# Fitting an antibody to a DUF1488 protein

How can an antibody grip a surface where acidic, basic and greasy side chains lie close together? Burying a charge costs it the water around it, so charges need partners, while nonpolar groups need a snug fit. That is the problem posed by this site on a DUF1488 domain-containing protein from Methylobacterium.

Target sequence: MPLERYLDGGAHILPADDSLIRFAMTNGQRVIAVEVPVPVLRQQFGGGADLAPLELFARNQAVIEAAASQAYDRTETPNDLLDLGAEDFDTRPASAKL

Starting antibody Fv, heavy and light variable domains: VH: QVQLQHSGGGLEQPGGSLRISCAASGFTLSIYAMSWVRQAPGKGLQWVSTISGDTGSTHYADSVRGRFTVSRDTSKNMVYLQMNSLRVEDTALYYCVKLRYNRDFWGQGTLVTVSS VL: DIQMTQSPATLSVSPGETVTLSCRASQSIGDYWAWYRHKAGQAPMILVSGVSSRASGAPARFSGSGYGTEFTLTITSLQSEDFAVYYCLQLYSKPVTFGQGTKVEVK

Computed backbone of the complex, before any changes:
Amino acid sequence: MPLERYLDGGAHILPADDSLIRFAMTNGQRVIAVEVPVPVLRQQFGGGADLAPLELFARNQAVIEAAASQAYDRTETPNDLLDLGAEDFDTRPASAKL
Amino acid sequence: QVQLQHSGGGLEQPGGSLRISCAASGFTLSIYAMSWVRQAPGKGLQWVSTISGDTGSTHYADSVRGRFTVSRDTSKNMVYLQMNSLRVEDTALYYCVKLRYNRDFWGQGTLVTVSS
Amino acid sequence: DIQMTQSPATLSVSPGETVTLSCRASQSIGDYWAWYRHKAGQAPMILVSGVSSRASGAPARFSGSGYGTEFTLTITSLQSEDFAVYYCLQLYSKPVTFGQGTKVEVK
């Protein structure tokens, strides 16, 4: 089941780790916490050190959410937390992956 | 596989200095916050310091602020703790840790002993 | 700093028993908590967190619960490797802080 944006769980920087962004998505039945390191986003989407992490996220939100949905579909032992890494931002066309 | 390997522990005198280090493999260290956590004999776990993955900014427990410095060498995938003005109460097993909720990775720890 | 207060300090139990350990935060931390088992001579092992019920690789007999200021760790059917020290941790604000520990020992 693909993940969709969960409106009540907007993106925020973790209080105790300013290098992580946490946001929420849903499969219609469960709310999934998704976490992504800011350096991964900078590596994938650019932006200098002066670009605020949440602005970098907002500019690329649809792509990040699609990556989260694809990563969730690959999870064999699903839980309420999904950890995104650089590997989850594979830019190959979906048809080429199959 | 992710591994965190410690080195540099040992015995030192009060007022002395020691550097301990942690080599990361299986992940790029500069992406993640890295922390030092210690356990003194007969005591619980105590957070010591953190270096941020994004900015490289550093944070310290009050008991070590001004005496300890956390740093990293991203080209060698290493994190360091420079410990100056050592005190007997700094005697502990020191762990480097990648804290990520239920995806933590802990090194094996290195013993630092401070005694006269 | 946020204080994490664990109870009891020590628990004497027999293998096979079910136990519940408690942790209280000095202010609301939502779901930004975790529980660790620490066996002598080994690195601490994460068991459960507030974001998810059980960490990858943690035995199924461990479960965690709580939101806000009160959190628990439940261990069903205690095994020999479970006689150890358990810590709660808050990840809500800097500095991250551990509880003082709960020692679970054989009766």
């Amino acid at each position: 089941m693909p993940l969709e944006r969960y409106l009540d769980g907007g993106a925020h920087i973790l209080p105790a780790d300013d290098s992580l962004i946490r946001f929420a998505m849903t499969n219609g039945q469960r709310v999934i916490a998704v976490e992504v390191p800011v350096p991964v986003l900078r590596q994938q989407f650019g932006g200098g050190a002066d670009l605020a992490p949440l602005e970098l996220f907002a500019r690329n939100q649809a792509v990040i959410e699609a990556a989260a949905s694809q990563a969730y579909d690959r999870t064999e032992t699903p839980n309420d937390l999904l950890d995104l890494g650089a590997e989850d931002f594979d830019t190959r066309p979906a048809s080429a992956k199959l | 596989q992710v591994q965190l390997q410690h080195s540099g522990g040992g015995l030192e005198q009060p007022g002395g200095s020691l550097r301990i280090s942690c080599a990361a493999s299986g992940f790029t260290l500069s992406i993640y916050a890295m922390s030092w956590v210690r356990q003194a004999p007969g005591k619980g776990l105590q957070w010591v310091s953190t270096i941020s993955g994004d900015t490289g900014s550093t944070h310290y427990a009050d008991s070590v602020r001004g005496r300890f410095t956390v740093s990293r060498d991203t080209s060698k995938n290493m994190v360091y703790l420079q410990m100056n003005s050592l005190r007997v109460e700094d005697t502990a097993l020191y762990y480097c840790v990648k804290l990520r909720y239920n995806r933590d990775f802990w090194g094996q720890g290195t013993l630092v002993t401070v005694s006269s | 700093d946020i204080q994490m207060t664990q109870s009891p300090a020590t628990l004497s139990v027999s293998p096979g028993e079910t136990v519940t350990l408690s942790c209280r935060a000095s202010q609301s931390i939502g779901d930004y908590w975790a529980w660790y088992r620490h066996k002598a001579g080994q690195a601490p092992m994460i068991l459960v967190s507030g974001v998810s019920s059980r960490a990858s690789g943690a035995p199924a007999r461990f479960s965690g619960s709580g939101y806000g200021t009160e959190f628990t760790l439940t261990i069903t059917s205690l095994q020999s490797e479970d006689f150890a020290v358990y810590y709660c941790l808050q990840l809500y604000s800097k500095p991250v802080t551990f509880g003082q520990g709960t020692k679970v020992e054989v009766k």

Every structure and binding effect here, however plausible, is computed and not measured. Residues are numbered sequentially along each chain, not by an antibody numbering scheme. Antibody residues are marked heavy or light. Each mutant is built on, and compared with, the best design so far, called the incumbent.

## 1. Heavy Ala33Ser, light Lys94Phe

Q: How do heavy Ala33Ser and light Lys94Phe stack up against the starting design?

A: Far ahead in predicted binding; this becomes the incumbent. In CDR-H1, heavy Ala33 only grazes target Asp17 and Ser19, whereas serine hydrogen-bonds to both. In CDR-L3, light 94 trades a salt bridge with target Asp18 for packing against Ala16. Both new side chains plausibly suit this loop, but neither is tested alone.

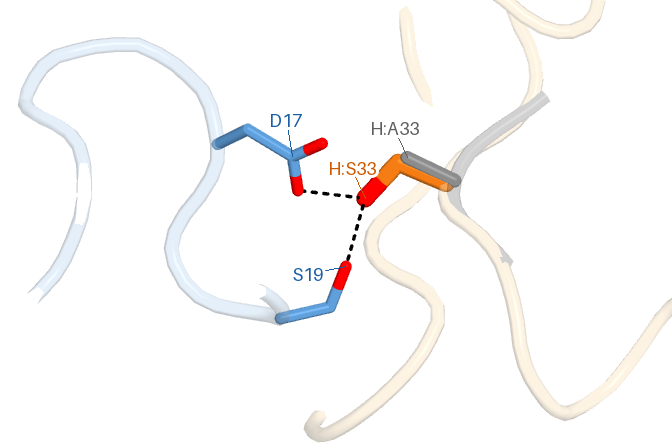
Heavy Ala33Ser beside target Asp17 and Ser19, with the old side chain gray, the new one orange and target residues blue. Each close-up shows one of several predicted models, with close polar atoms joined by dashes; the text counts only contacts that most of the models share.

## 2. Heavy Ile31Pro, light Tyr32Arg

Q: With heavy Ile31Pro and light Tyr32Arg, is predicted binding increased, decreased or unchanged?

A: Sharply decreased. In the incumbent, heavy Ile31 rests on target Pro39, and light Tyr32 in CDR-L1 hydrogen-bonds to target His12 and lies against Pro15. The mutant cannot be placed reliably on the target, so there are no new contacts to explain the drop.

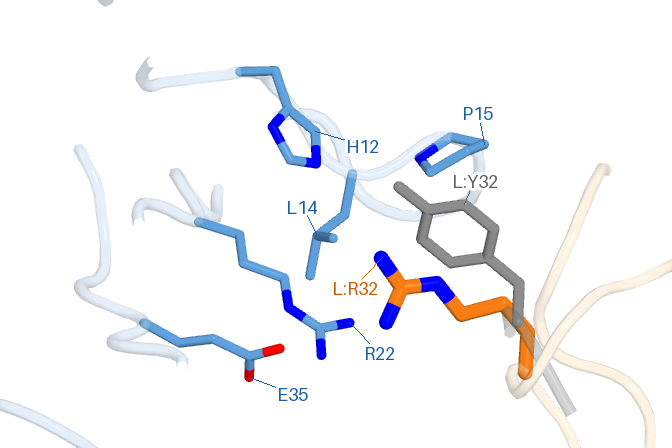
Light Tyr32Arg with target His12, Leu14, Pro15, Arg22 and Glu35.

## 3. Heavy Ser33Thr, heavy Thr55Glu, light Ser52Lys

Q: Are heavy Ser33Thr, heavy Thr55Glu and light Ser52Lys together beneficial, detrimental or neutral?

A: Detrimental, as modelled. Heavy Thr33 keeps serine's hydrogen bonds, heavy Glu55 gains a salt bridge to target Arg42, and light Lys52 meets target Asn79. Elsewhere, heavy Arg100 leaves target Leu20 and light Val51 leaves target Arg22. That lost packing may outweigh the additions.

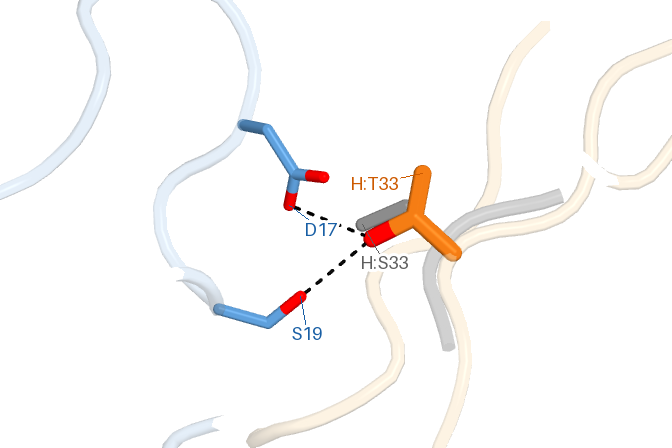
Heavy Ser33Thr with target Asp17 and Ser19.

## 4. Light Val96Tyr

Q: Could light Val96Tyr boost affinity for the target?

A: Not here; predicted binding falls. Valine has no steady contact, while tyrosine reaches target Ala16, and light Tyr92 gains a backbone hydrogen bond to that residue. These additions do not explain the decline.

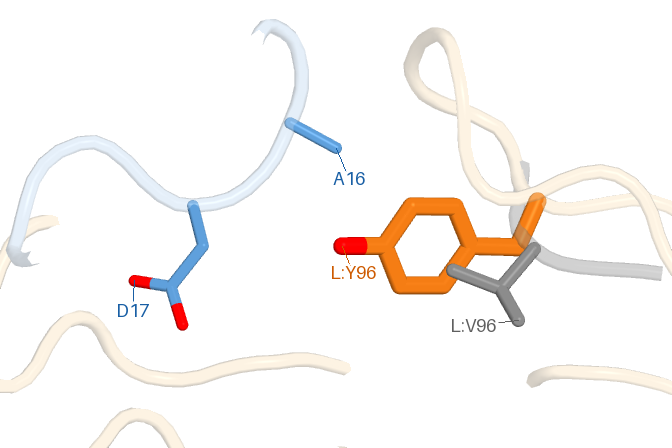
Light Val96Tyr with target Ala16 and Asp17.

## 5. Light Tyr92His

Q: Is light Tyr92His a neutral change for binding?

A: Yes, it is predicted to be about neutral, and the incumbent stays. Either ring merely brushes target Pro15 and Ala16, so this CDR-L3 side chain probably contributes little here.

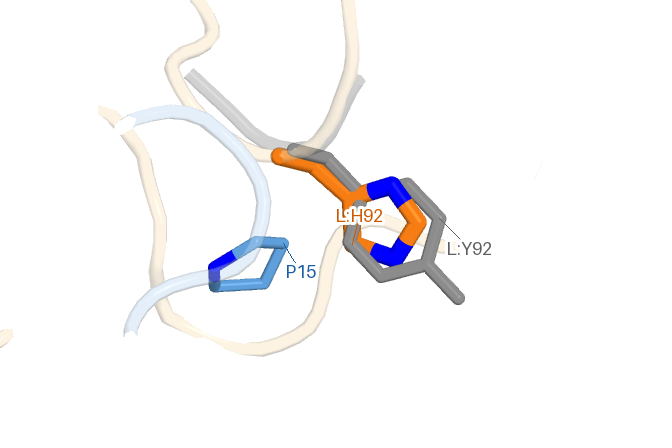
Light Tyr92His with target Pro15.

## 6. Heavy Gly53Asp

Q: What is the call on heavy Gly53Asp: keep, cut or indifferent?

A: Cut; predicted binding is far worse. This CDR-H2 glycine sits just within reach of target Ser19 and Pro39, and the mutant yields no trustworthy binding arrangement. Aspartate may be too large, disturb the loop's backbone, or bring an unwelcome charge toward the target's acidic loop.

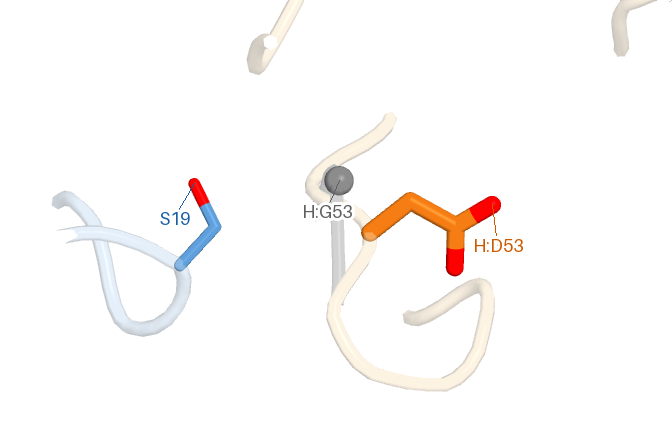
Heavy Gly53Asp with target Ser19.

## 7. Light Tyr32Ser

Q: How does light Tyr32Ser compare with the incumbent?

A: It is predicted to fall far behind. Serine loses tyrosine's hydrogen bond to target His12 and its packing on Pro15, and light Val51 slips off target Leu81. This lone swap shows that the tyrosine matters, probably because its ring both supplies surface and holds a hydroxyl within reach of the histidine.

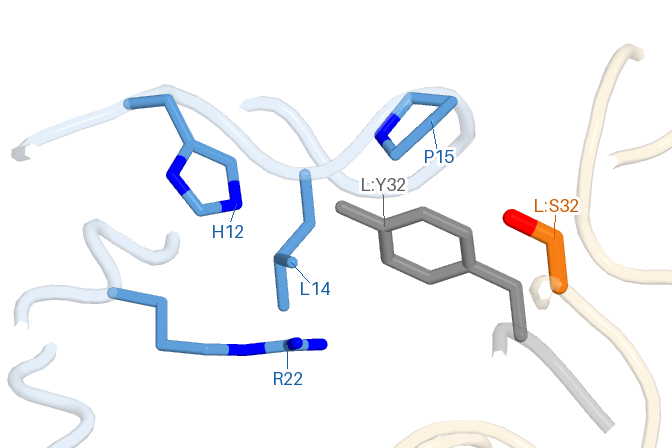
Light Tyr32Ser with target His12, Leu14, Pro15 and Arg22.

## 8. Heavy Asp54Asn, light Tyr92Leu

Q: Do heavy Asp54Asn and light Tyr92Leu raise predicted binding, lower it or leave it unchanged?

A: They lower it. Neutral heavy Asn54 hydrogen-bonds to the backbone of target Asp18 but gives up aspartate's salt bridge to Arg42 and contact with Pro39. Light Leu92 settles against target Pro15. The missing charge pair is the likelier cause, though the swaps are not separated.

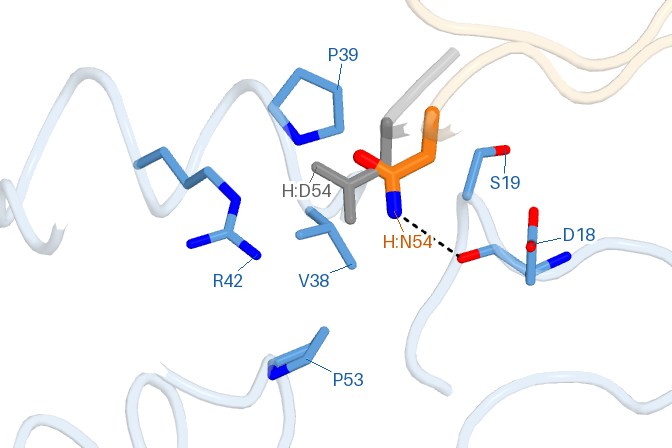
Heavy Asp54Asn with target Asp18, Ser19, Val38, Pro39 and Arg42.

## 9. Heavy Tyr101Trp, light Tyr32Arg, light Val51Ile

Q: Which label fits heavy Tyr101Trp with light Tyr32Arg and Val51Ile: beneficial, detrimental or neutral?

A: Strongly detrimental, by prediction. Heavy Trp101 only skims target Leu14, where tyrosine packs, while light Ile51 keeps valine's contacts. Light Arg32 still bonds to target His12, but shifts from Pro15 to Leu14 and brings positive charge near Arg22. Repulsion may add to the cost of losing the light-chain ring.

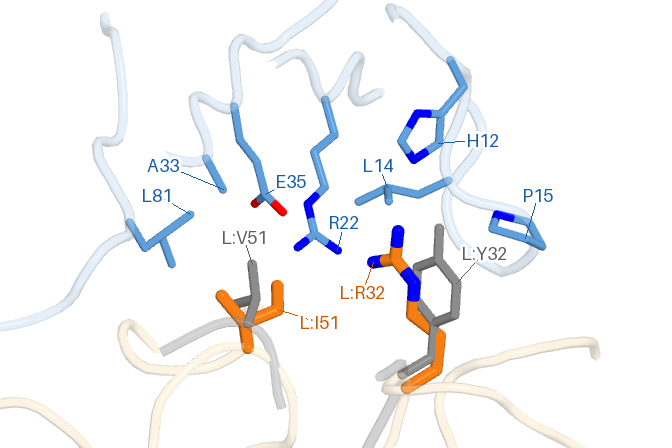
Light Tyr32Arg and Val51Ile with target His12, Leu14, Pro15, Arg22 and Leu81.

## 10. Heavy Arg103Gln

Q: Could heavy Arg103Gln strengthen binding?

A: Yes, predicted binding improves, making this the incumbent. Heavy Arg103 in CDR-H3 forms a salt bridge with target Asp83 in the starting design, but by now hardly reaches it. Glutamine makes no steady contact, yet neighboring heavy Asn102 gains a hydrogen bond to target Asn79. Removing a poorly paired charge may let the loop settle.

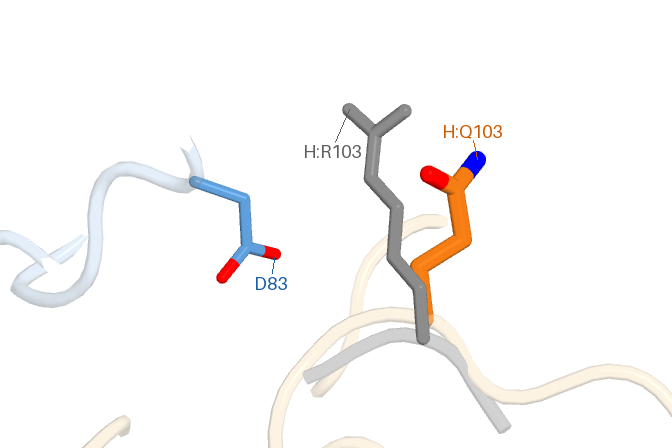
Heavy Arg103Gln with target Asp83.

## 11. Light Ser52Phe, light Arg54Gly

Q: Are light Ser52Phe and Arg54Gly neutral for binding?

A: No, they are predicted to be detrimental. In CDR-L2, phenylalanine leans on target Leu81 as serine does, but glycine loses light 54's backbone hydrogen bond to target Asn79. Heavy Asn102 also releases Asn79, and light Val51 leaves target Arg22. Added bulk or flexibility may unseat the loop.

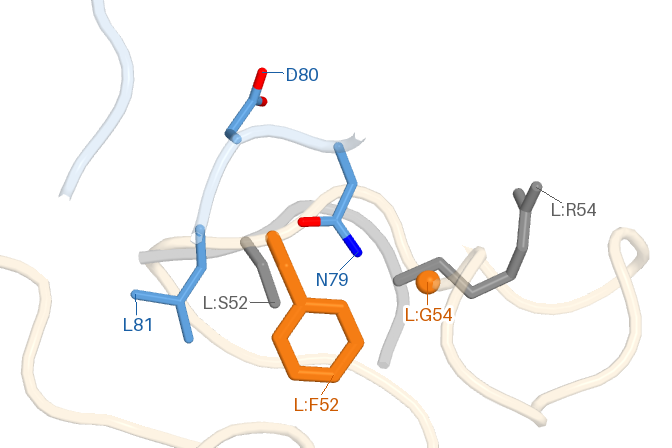
Light Ser52Phe and Arg54Gly with target Asn79, Asp80 and Leu81.

## 12. Heavy Tyr101Asn, light Asp31Glu, light Ser56Ile

Q: Keep, cut or indifferent for heavy Tyr101Asn with light Asp31Glu and Ser56Ile?

A: Indifferent; computed binding is roughly flat, and the incumbent stays. Light Glu31 preserves the salt bridge to target Arg22, and light 56 remains at the fringe of target Asn79. Heavy Asn101 gives up packing on target Leu14, suggesting that this contact is dispensable unless another swap compensates.

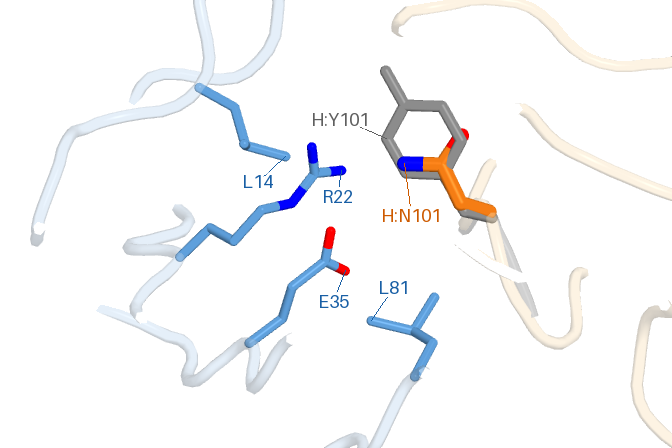
Heavy Tyr101Asn with target Leu14, Arg22, Glu35 and Leu81.

## 13. Heavy Ile31Asp, heavy Asp54Glu, light Val96Tyr

Q: Where does a mutant with heavy Ile31Asp, heavy Asp54Glu and light Val96Tyr stand against the incumbent?

A: Ahead in predicted binding, so all three swaps carry forward. Heavy Asp31 leaves target Pro39, stays against Val40 and hydrogen-bonds to Gln43 on the same helix. Heavy Glu54 keeps the Arg42 salt bridge and adds packing on target Asp18. Light Tyr96 now hydrogen-bonds to the target Ala16 backbone. Elsewhere, heavy Asn102 bonds to target Asp83, and light Ser52 to the Asp80 backbone.

Light Val96Tyr loses on its own in mutant 4, so it either depends on context or is carried by the other swaps.

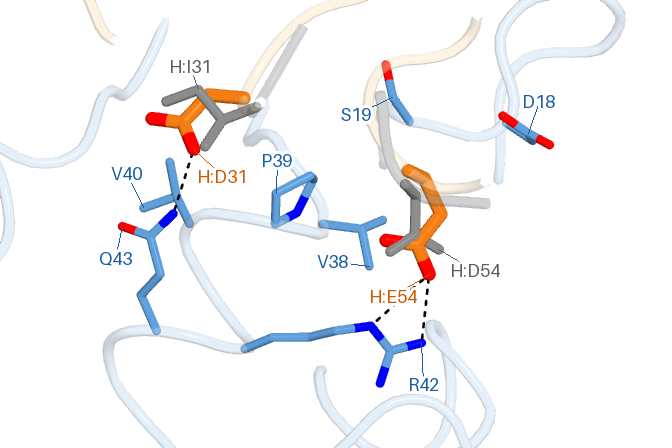
Heavy Asp54Glu and Ile31Asp with target Asp18, Val38, Pro39, Val40, Arg42 and Gln43.

## 14. Heavy Asp31Lys, light Asp31Asn, light Ser93Ala

Q: Is predicted binding increased, decreased or unchanged by heavy Asp31Lys, light Asp31Asn and light Ser93Ala?

A: Greatly decreased. Heavy Lys31 still reaches target Val40 and Gln43, and light 93 stays peripheral. Light Asn31, however, forfeits the salt bridge to target Arg22, and heavy Asn102 loses its hydrogen bonds to target Asn79, Leu81 and Asp83. These losses are plausible causes, though no swap is isolated.

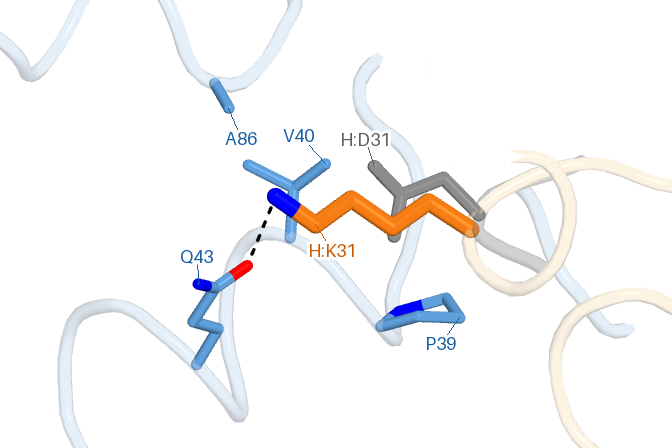
Heavy Asp31Lys with target Pro39, Val40, Gln43 and Ala86.

## 15. Heavy Asp31Phe, heavy Ser52Asp

Q: Is the pairing of heavy Asp31Phe and Ser52Asp beneficial, detrimental or neutral?

A: Severely detrimental, as computed. Heavy Phe31 spreads over target Pro39, Val40, Gln43 and Ala86 but cannot hydrogen-bond to Gln43. Heavy Asp52 replaces a hydrogen bond to target Asp18 with a close approach of like charges. Heavy Ser33 and Glu54 both lose target Ser19, consistent with repulsion pushing that loop away.

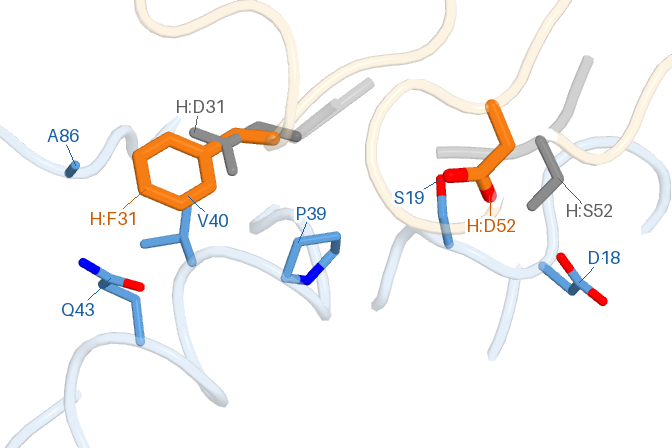
Heavy Asp31Phe and Ser52Asp with target Asp18, Ser19, Pro39, Val40, Gln43 and Ala86.

## 16. Heavy Arg100Asn, light Tyr32Glu, light Tyr96Trp

Q: Could heavy Arg100Asn with light Tyr32Glu and Tyr96Trp raise affinity?

A: No, predicted affinity drops steeply. Heavy Asn100 hydrogen-bonds to target Asp83 but lacks arginine's salt bridges to Glu35 and Asp83 and its packing on Leu20. Light Glu32 pairs with target Arg22 but releases His12. Light Trp96 touches target Ala16 without tyrosine's hydrogen bond. The new charge pair apparently cannot repay these losses.

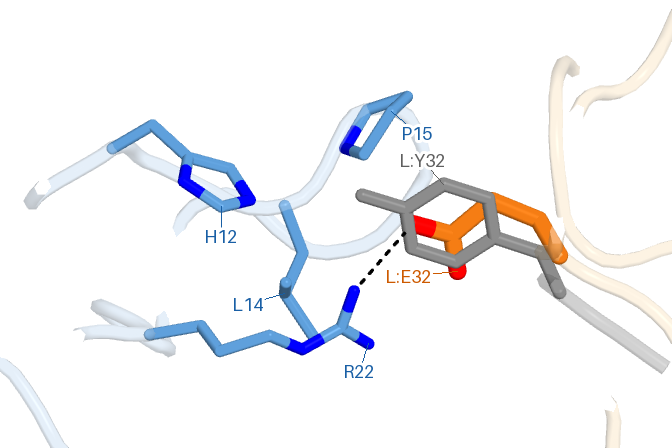
Light Tyr32Glu with target His12, Leu14, Pro15 and Arg22.

## What this target wants

The best design is mutant 13, predicted to bind far better than the start, with a confidently modelled interface. It carries heavy Ile31Asp, Ala33Ser, Asp54Glu and Arg103Gln, plus light Lys94Phe and Val96Tyr.

Final sequences: VH: QVQLQHSGGGLEQPGGSLRISCAASGFTLSDYSMSWVRQAPGKGLQWVSTISGETGSTHYADSVRGRFTVSRDTSKNMVYLQMNSLRVEDTALYYCVKLRYNQDFWGQGTLVTVSS VL: DIQMTQSPATLSVSPGETVTLSCRASQSIGDYWAWYRHKAGQAPMILVSGVSSRASGAPARFSGSGYGTEFTLTITSLQSEDFAVYYCLQLYSFPYTFGQGTKVEVK

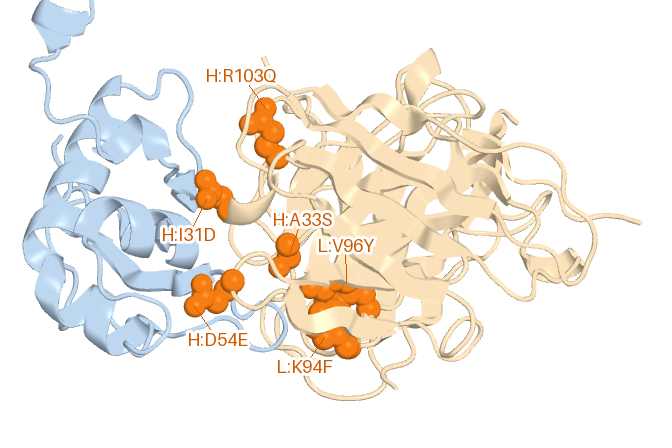
The whole final complex, with the target pale blue, the binder pale orange and side chains that differ from the start as orange spheres.

The predictions favor small hydroxyl side chains at heavy 33 and 52 against the target's Asp17 to Ser19 loop, with glycine at heavy 53. They favor tyrosine at light 32 against target His12 and Pro15; every mutant replacing it fares far worse. Aromatic rings at light 94 and 96 meet target Ala16, though neither is shown to help alone.

The favored designs also match charges: acids at heavy 54 and light 31 face target Arg42 and Arg22, and heavy Arg100 faces Glu35 and Asp83. Heavy Asp31 bonds to target Gln43, while heavy Asn102 and the CDR-L2 backbone hold the target's Asn79 to Asp83 stretch, apparently helped by neutral glutamine at heavy 103. Light 92 and heavy 101 look more tolerant.

The predictions argue against acids at heavy 52 or 53, positive charge near target Arg22, and neutralizing well-paired charges. They also discourage adding contacts at the expense of established packing and hydrogen bonds.